Client: Which surface of the target does this nanobody cover?

Consultant: A patch of helices, strands and loops on HutX, a bacterial heme carrier protein, where charged side chains mix with hydrophobic ones. The structures and binding effects, however plausible, are computed rather than measured.

Client: Here are the sequences, each numbered sequentially, without antibody numbering.

Target: MTHAHTATARDLARIALADDPGGILEATATRHGLSLQDTVECLPADMWTRISGTHFVDVMSDVSEWGSVTVISHTKDAILEFEGPVPAGKLGHGFYNLGGGGGLSGHLRADNCKAIVFLRRPFMGKETLSVQFFNGDGEAMFKIFVGRDEDRKLKTDQVERFTRLETRFPETGSAH

Starting binder: EVQLVESGGGLVQAGGSLRLSCVASGITIRNRLMAWYRQPPGNERDWVATIFLSGTYYADSVKGRFTVSRDNAKNTLYLQMNSLEPEDTATYYCWDKRTDIWGQGTLVTVSS

Predicted complex (target, then binder):
């Protein structure tokens, strides 16, 4: 029952997301009884690329060179957004430790990251590019979005960085 | 049965222009993520340009000089290359992300 239910839910989500890939994915996930990661992976295949969460430090190190991005933490109770650079972090005491300089700071449990998904999709009429970090339950730990310039267009230097990073490590998961 | 076939490469003097074509069969290219890559002699394959939905994106080295586009009626992807430099000398490949199929490539040689 659980296995058959999940397969049916994914099929319905794939149909819905093929028709409308630009909606609120968290709402779609709730509607179909899927994790957010499962829901992202029901998007058309050209919209996402999954790599192993073991690349967490390398990905975060790369992103630390991008300049100003948008970092989003989305829980059922809050959507917190930080616009600015992600500082280079260092492993210690069971965490990847960010910053200390007055910008973004914090402690991230890198070992909890099981998958990293590069996502390209429309949202509210705009193209979005994001790096999404998923734990073992398929929940987003946080997301990092390519920033926008003064004309509200994606920063082209960050699109290049995203594109190169997306292909730097082996893609994981099932074919399709 | 999916095939991507590039054409339009050749020898051109620096400052010149070329238009590359990638004719697809076995897929419909409309709205798909497709890209151009190039492999300079003795080097790794390197990203040039991506088209996805209505957006186009370019490597910094080709911005302002190259334009990617597609003609859905002809099922053909294009790369317009202007102001060519000797550093643009490479075999150019068309790629479809959904199928992970590459074309066989077309050689562009830019003489100084």
């Amino acid at each position: 029952m659980t296995h058959a239910h999940t397969a049916t839910a994914r099929d319905l989500a794939r149909i819905a997301l093929a028709d409308d890939p630009g909606g609120i994915l968290e709402a779609t996930a709730t509607r179909h009884g899927l994790s957010l990661q499962d829901t992202v992976e029901c998007l058309p295949a050209d919209m996402w690329t999954r790599i192993s969460g073991t690349h967490f430090v390398d990905v975060m190190s790369d992103v630390s060179e991008w300049g100003s991005v948008t970092v989003i933490s989305h829980t059922k109770d809050a959507i917190l957004e930080f616009e600015g650079p992600v500082p280079a972090g260092k492993l210690g005491h069971g965490f990847y430790n960010l910053g200390g300089g007055g910008g973004l700071s914090g402690h991230l449990r890198a070992d909890n990251c099981k998958a990293i998904v590069f996502l390209r999709r429309p949202f509210m009429g705009k193209e979005t590019l994001s790096v999404q970090f998923f734990n073992g339950d398929g929940e987003a730990m946080f997301k990092i979005f390519v920033g926008r310039d003064e004309d509200r267009k994606l920063k082209t230097d960050q699109v290049e960085r995203f594109t190169r990073l997306e292909t730097r490590f082996p893609e994981t998961g099932s074919a399709h | 049965e999916v095939q991507l076939v590039e054409s339009g490469g050749g020898l051109v003097q620096a400052g010149g222009s070329l238009r590359l074509s990638c004719v697809a069969s076995g897929i419909t290219i409309r709205n798909r993520l497709m890209a151009w890559y190039r492999q300079p002699p003795g080097n790794e394959r390197d990203w040039v340009a991506t088209i996805f939905l209505s957006g186009t994106y370019y490597a910094d080295s080709v911005k302002g000089r190259f334009t990617v586009s597609r003609d859905n009626a002809k099922n053909t992807l294009y790369l317009q290359m202007n102001s060519l430099e000797p550093e643009d000398t490479a075999t150019y490949y068309c790629w479809d992300k959904r199928t992970d199929i590459w074309g066989q490539g077309t050689l562009v040689t830019v003489s100084s």

Which way does Y58R+A59K move binding?

Consultant: Sharply downward, by prediction. Both CDR2 residues originally graze target E160, and A59 also grazes target R164. The variant has no reliable pose, so whether bulk or charge is responsible stays unclear.

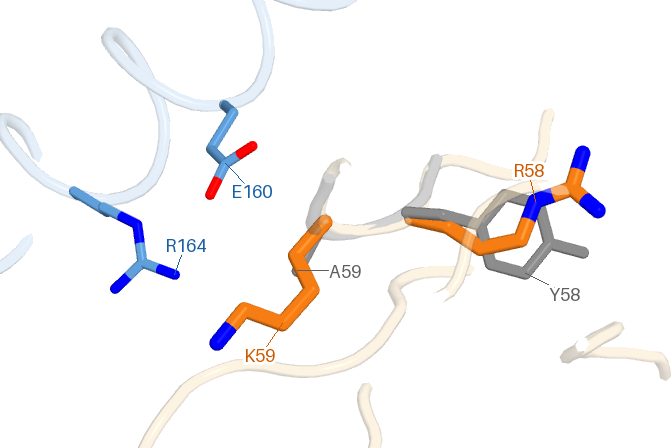
Y58R+A59K laid onto the earlier pose near target E160 and R164, with old side chains gray, new ones orange and target residues blue. Only one of the repeated predictions is pictured each time, with dashes for its possible hydrogen bonds; a bond that most other predictions lack is treated as absent in the text.

Client: Does L33I+L53Y weaken or strengthen the grip?

Consultant: It greatly weakens the predicted grip. Binder L33, in CDR1, lies against target D46 and R120, its backbone hydrogen-bonding to D46, while L53 in CDR2 rests on target P122. No convincing pose remains, perhaps because the replacements' shapes fit poorly.

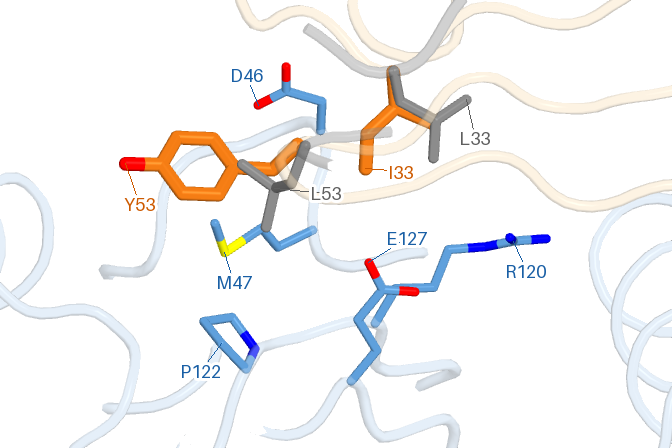
L33I+L53Y near target D46, R120 and P122.

Client: Should I expect L33Y+F52Y+L53F+Y57Q to leave binding intact?

Consultant: Expect a change, much for the worse. Besides those leucines, it alters binder F52, which sits against target M47 and R120, and Y57, which hydrogen-bonds to target E127 and touches L154 and V159. With no dependable pose, the four edits cannot be disentangled.

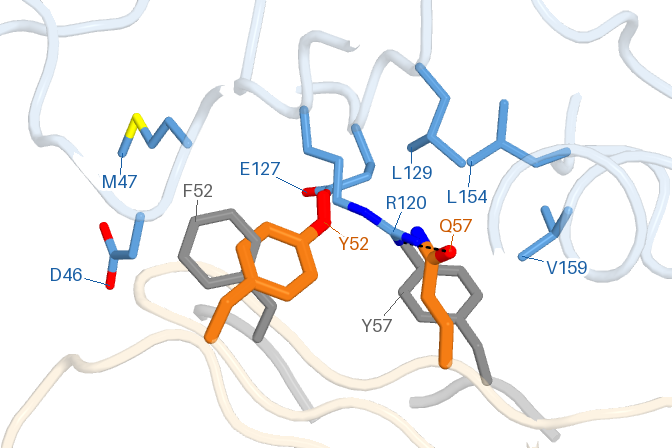
Y57Q and F52Y near target M47, R120, E127 and V159.

Client: What direction does binding take with T50I+F52Y+L53E+K97N?

Consultant: Steeply downward in the prediction, with no settled pose. Binder T50 only brushes target R120, but K97 in CDR3 hydrogen-bonds to target T49 and the backbone of A45 and W48. A shorter asparagine may not reach them, though the CDR2 edits could matter equally.

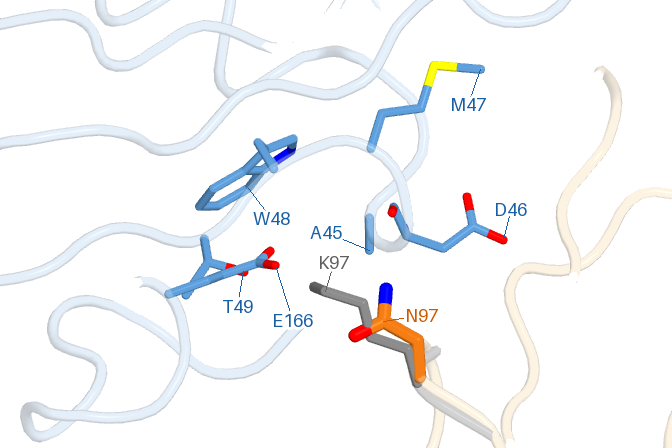
K97N laid onto the earlier pose near target A45, W48 and T49.

Client: Is the grip weaker or stronger with G55F+T99E?

Consultant: Stronger, as modelled, making this the best design so far. In CDR2, G55 hardly reaches target E127, whereas F55 lies against it, plausibly adding buried surface. CDR3 position 99 has no lasting contact either way, but may still contribute. Both edits carry forward.

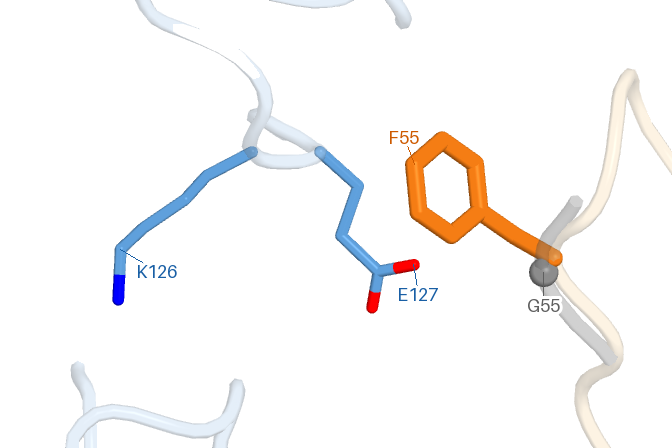
G55F near target K126 and E127.

Client: Does adding R32F+L33E change binding?

Consultant: Yes, it is predicted to be far worse, and the pose becomes uncertain. Binder R32 only skims target D46, against which L33 sits. Removing a positive charge and adding a negative one beside that aspartate may cause repulsion.

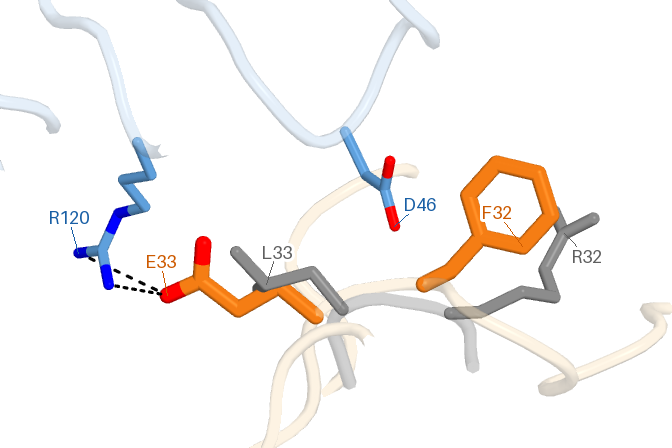
R32F+L33E near target D46 and R120.

Client: Where does F55G+R98T take binding?

Consultant: Far downward, computationally, with no trustworthy pose. It removes the binder's ring from target E127 and the arginine in CDR3 that forms a salt bridge with target D46. The starting design manages with G55, so I suspect R98T.

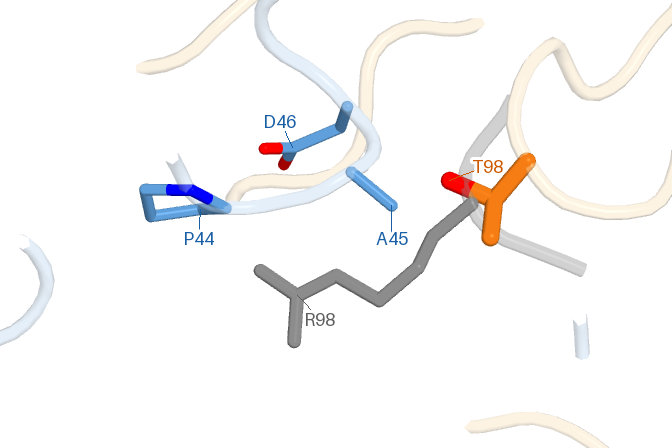
R98T near target A45 and D46.

Client: Does L33Q+L53E loosen or tighten the grip?

Consultant: It loosens the predicted grip considerably. Binder Q33 keeps leucine's contacts and adds hydrogen bonds to target R120 and the D46 backbone, but E53 nearly loses target P122. Elsewhere, binder F52 reaches target E127, and K97 trades its bond to target A45 for a salt bridge with E166. Lost hydrophobic packing may outweigh these gains.

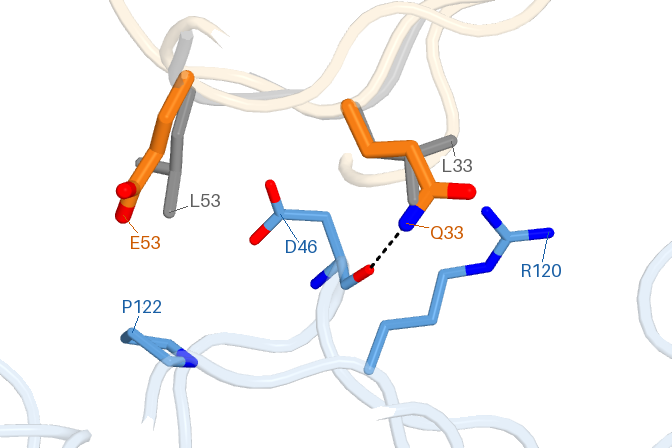
L33Q+L53E near target D46, R120 and P122.

Client: Would binding stay intact with Y57Q+R98S?

Consultant: No, it is expected to deteriorate badly, and no credible pose emerges. Binder Y57 covers target E127 and V159, while R98 pairs with target D46. Smaller, neutral replacements probably give up both holds.

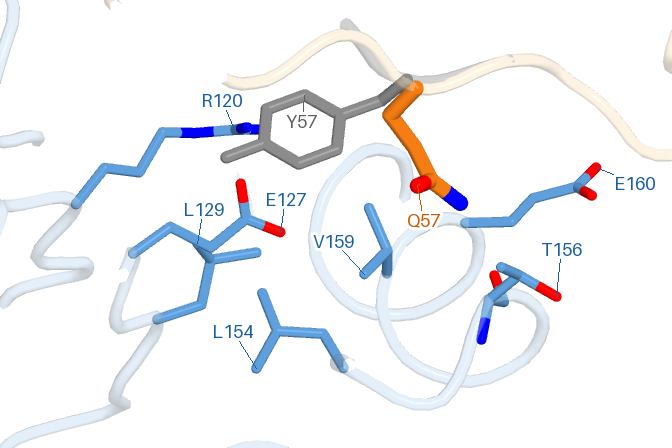
Y57Q laid onto the earlier pose near target E127 and V159.

Client: Which way does binding go with R30S+L33R+F52L+A59P?

Consultant: Upward, by prediction, and all four carry forward in the best design so far. Binder R33 keeps its hold on target D46, adds a hydrogen bond to its backbone and forms a salt bridge with target E166, which may offset the nearby positive R120. L52 still touches target M47 and R120, P59 presses on target E160, and position 30 stays clear. Binder L53, F55 and Y57 also gain target M47, P122 and L129, respectively. No single edit can take the credit.

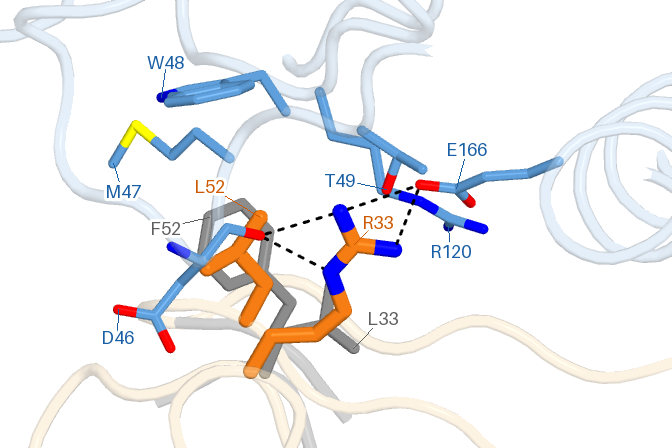
L33R and F52L near target D46, M47, R120 and E166.

Client: How does R33L+F55S affect the grip?

Consultant: The modelled grip weakens greatly, leaving no reliable pose. Leucine cannot pair with target E166, and serine offers no ring for target P122 and E127. Earlier designs tolerate L33, so the cause may be serine or the combination.

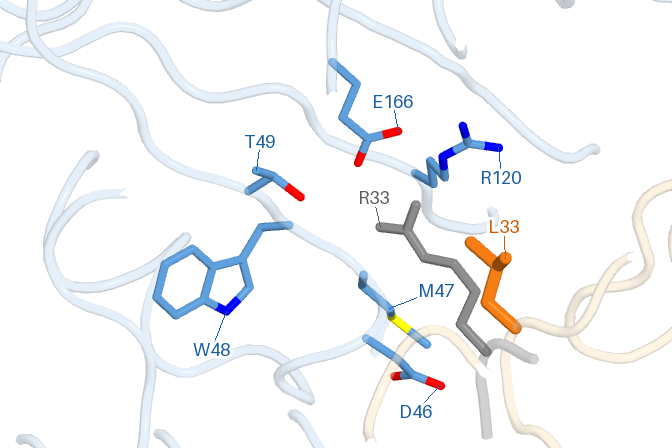
R33L near target D46, R120 and E166.

Client: Should I expect K97T+R98Y to change binding?

Consultant: Yes, expect it to be much worse, with the pose unresolved. Binder K97 now bonds to the target's W48 backbone and pairs with E171, while R98 pairs with target D46. Neutral replacements cannot form either salt bridge, a likely explanation.

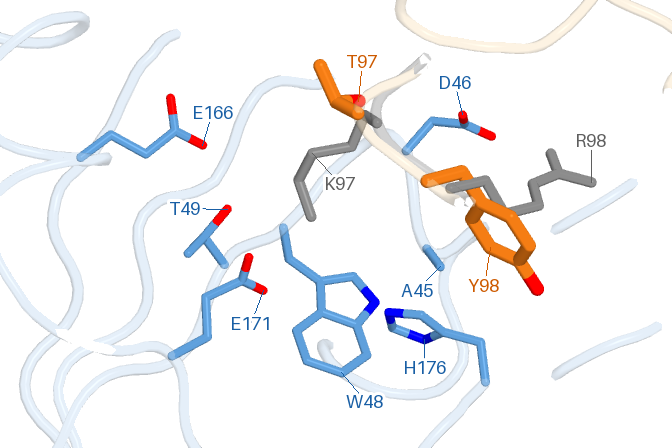
K97T+R98Y laid onto the earlier pose near target D46, W48 and E171.

Client: Does binding move up or down with R33Y+T50D?

Consultant: Well down, in the prediction. Tyrosine lacks the charge that binder R33 offers target E166. D50 might seem a partner for target R120, which T50 grazes, but no firm pose supports that idea.

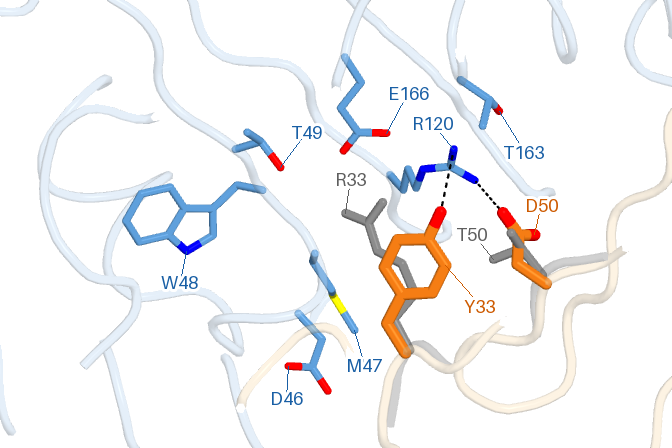
R33Y+T50D near target D46, R120 and E166.

Client: Is the grip tighter or looser with R32G+F55L+Y57F+R98W?

Consultant: Predicted to be far looser, without a dependable pose. Binder R32 is marginal, but F55 covers target P122 and E127, and Y57 covers target E127, L129 and V159. Even conservative replacements could disturb that fit, and W98 cannot form the salt bridge to target D46.

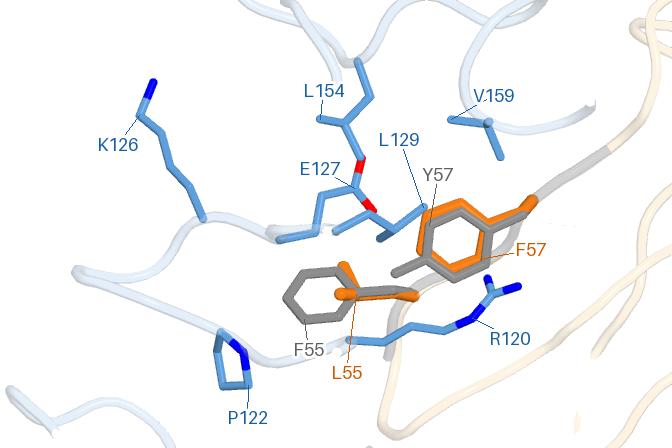
F55L and Y57F laid onto the earlier pose near target P122, E127, L129 and V159.

Client: Does S54K+D100N leave binding as it is?

Consultant: It changes predicted binding for the better, and both edits join the best design so far. Neither position, in CDR2 and CDR3 respectively, touches the target steadily before or after, so contacts do not explain it. A more positive binder might suit this acid-rich patch, but that is conjecture.

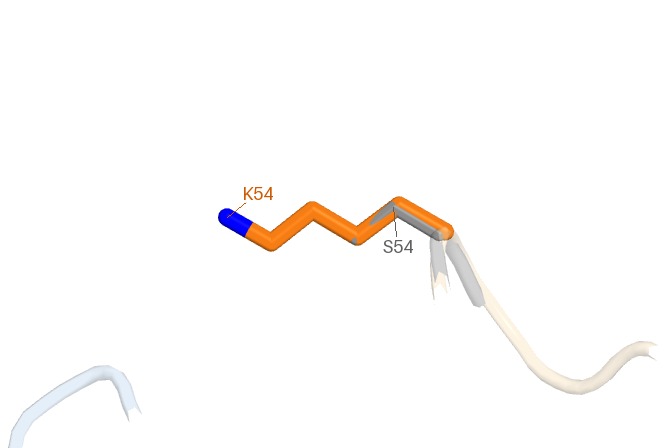
S54K, with no target residue close enough to be drawn.

Client: What direction does F55L+Y57D give?

Consultant: Strongly downward, as computed, with no convincing pose. Both binder rings lie against target E127, and Y57 also hydrogen-bonds to it. Aspartate would bring like charge toward that glutamate and probably cover target L129 and V159 poorly.

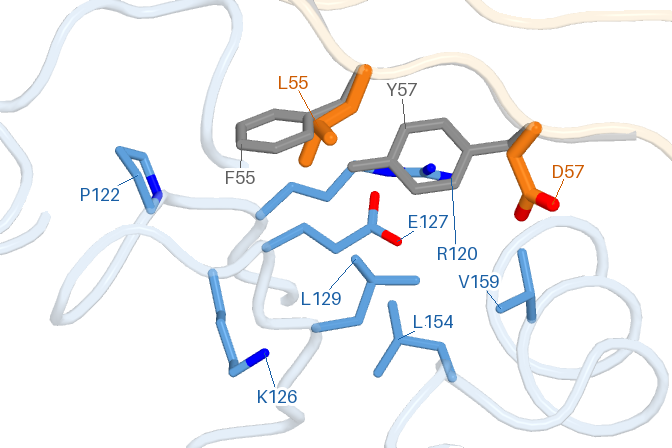
F55L+Y57D laid onto the earlier pose near target E127, L129 and V159.

Client: Does Y58Q+P59R weaken or strengthen the grip?

Consultant: Neither: the predicted grip is essentially unchanged, and the edits are not kept. Binder position 58 only brushes target T156 either way. R59 keeps proline's contact with target E160 and adds a salt bridge, but approaches the positive target R164, so the effects may cancel. Binder D60 and K63 gain contacts with target E160 and T156, while R98 loses packing against target D46.

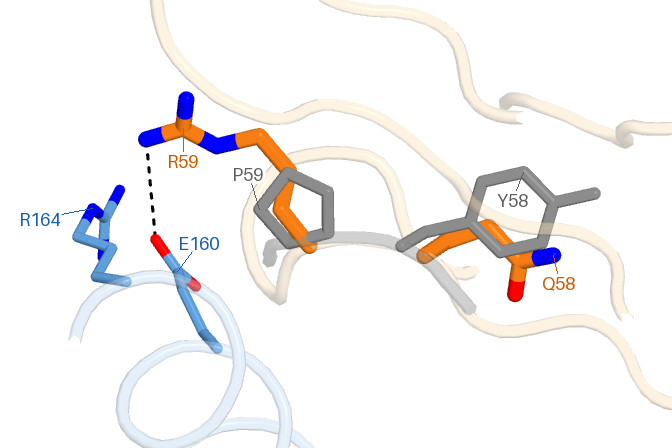
Y58Q+P59R near target E160 and R164.

Client: Which design is best overall?

Consultant: The one carrying R30S+L33R+F52L+S54K+G55F+A59P+T99E+D100N. It has a confidently modelled interface and is predicted to bind far better than the start.

Final binder: EVQLVESGGGLVQAGGSLRLSCVASGITISNRRMAWYRQPPGNERDWVATILLKFTYYPDSVKGRFTVSRDNAKNTLYLQMNSLEPEDTATYYCWDKRENIWGQGTLVTVSS

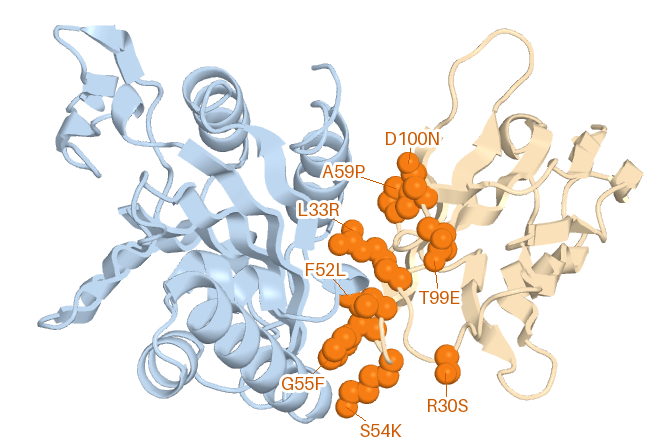
The final complex, with the target pale blue, the binder pale orange and side chains that differ from the start as orange spheres.

Client: What does this target want from a binder?

Consultant: The predictions favor long, positive side chains at binder positions 33, 97 and 98, facing target E166, E171 and D46, respectively. They also favor hydrophobic cover from CDR2: leucines at 52 and 53 over target R120, M47 and P122, phenylalanine at 55 over P122 and E127, and tyrosine at 57, bonding to E127 and covering L129 and V159.

Binder position 59, beside target E160, accepts proline, or arginine alongside Q58. The framework contributes too, though no edit tests it: binder D46 pairs with target R164, W47 rests on target E160 and T163, and K63 bonds to target T156.

The predictions argue against acidic residues at binder positions 33, 53 and 57, removing the charges at 97 and 98, or giving up the rings at 55 and 57. Since every design combines edits, these preferences remain inferences.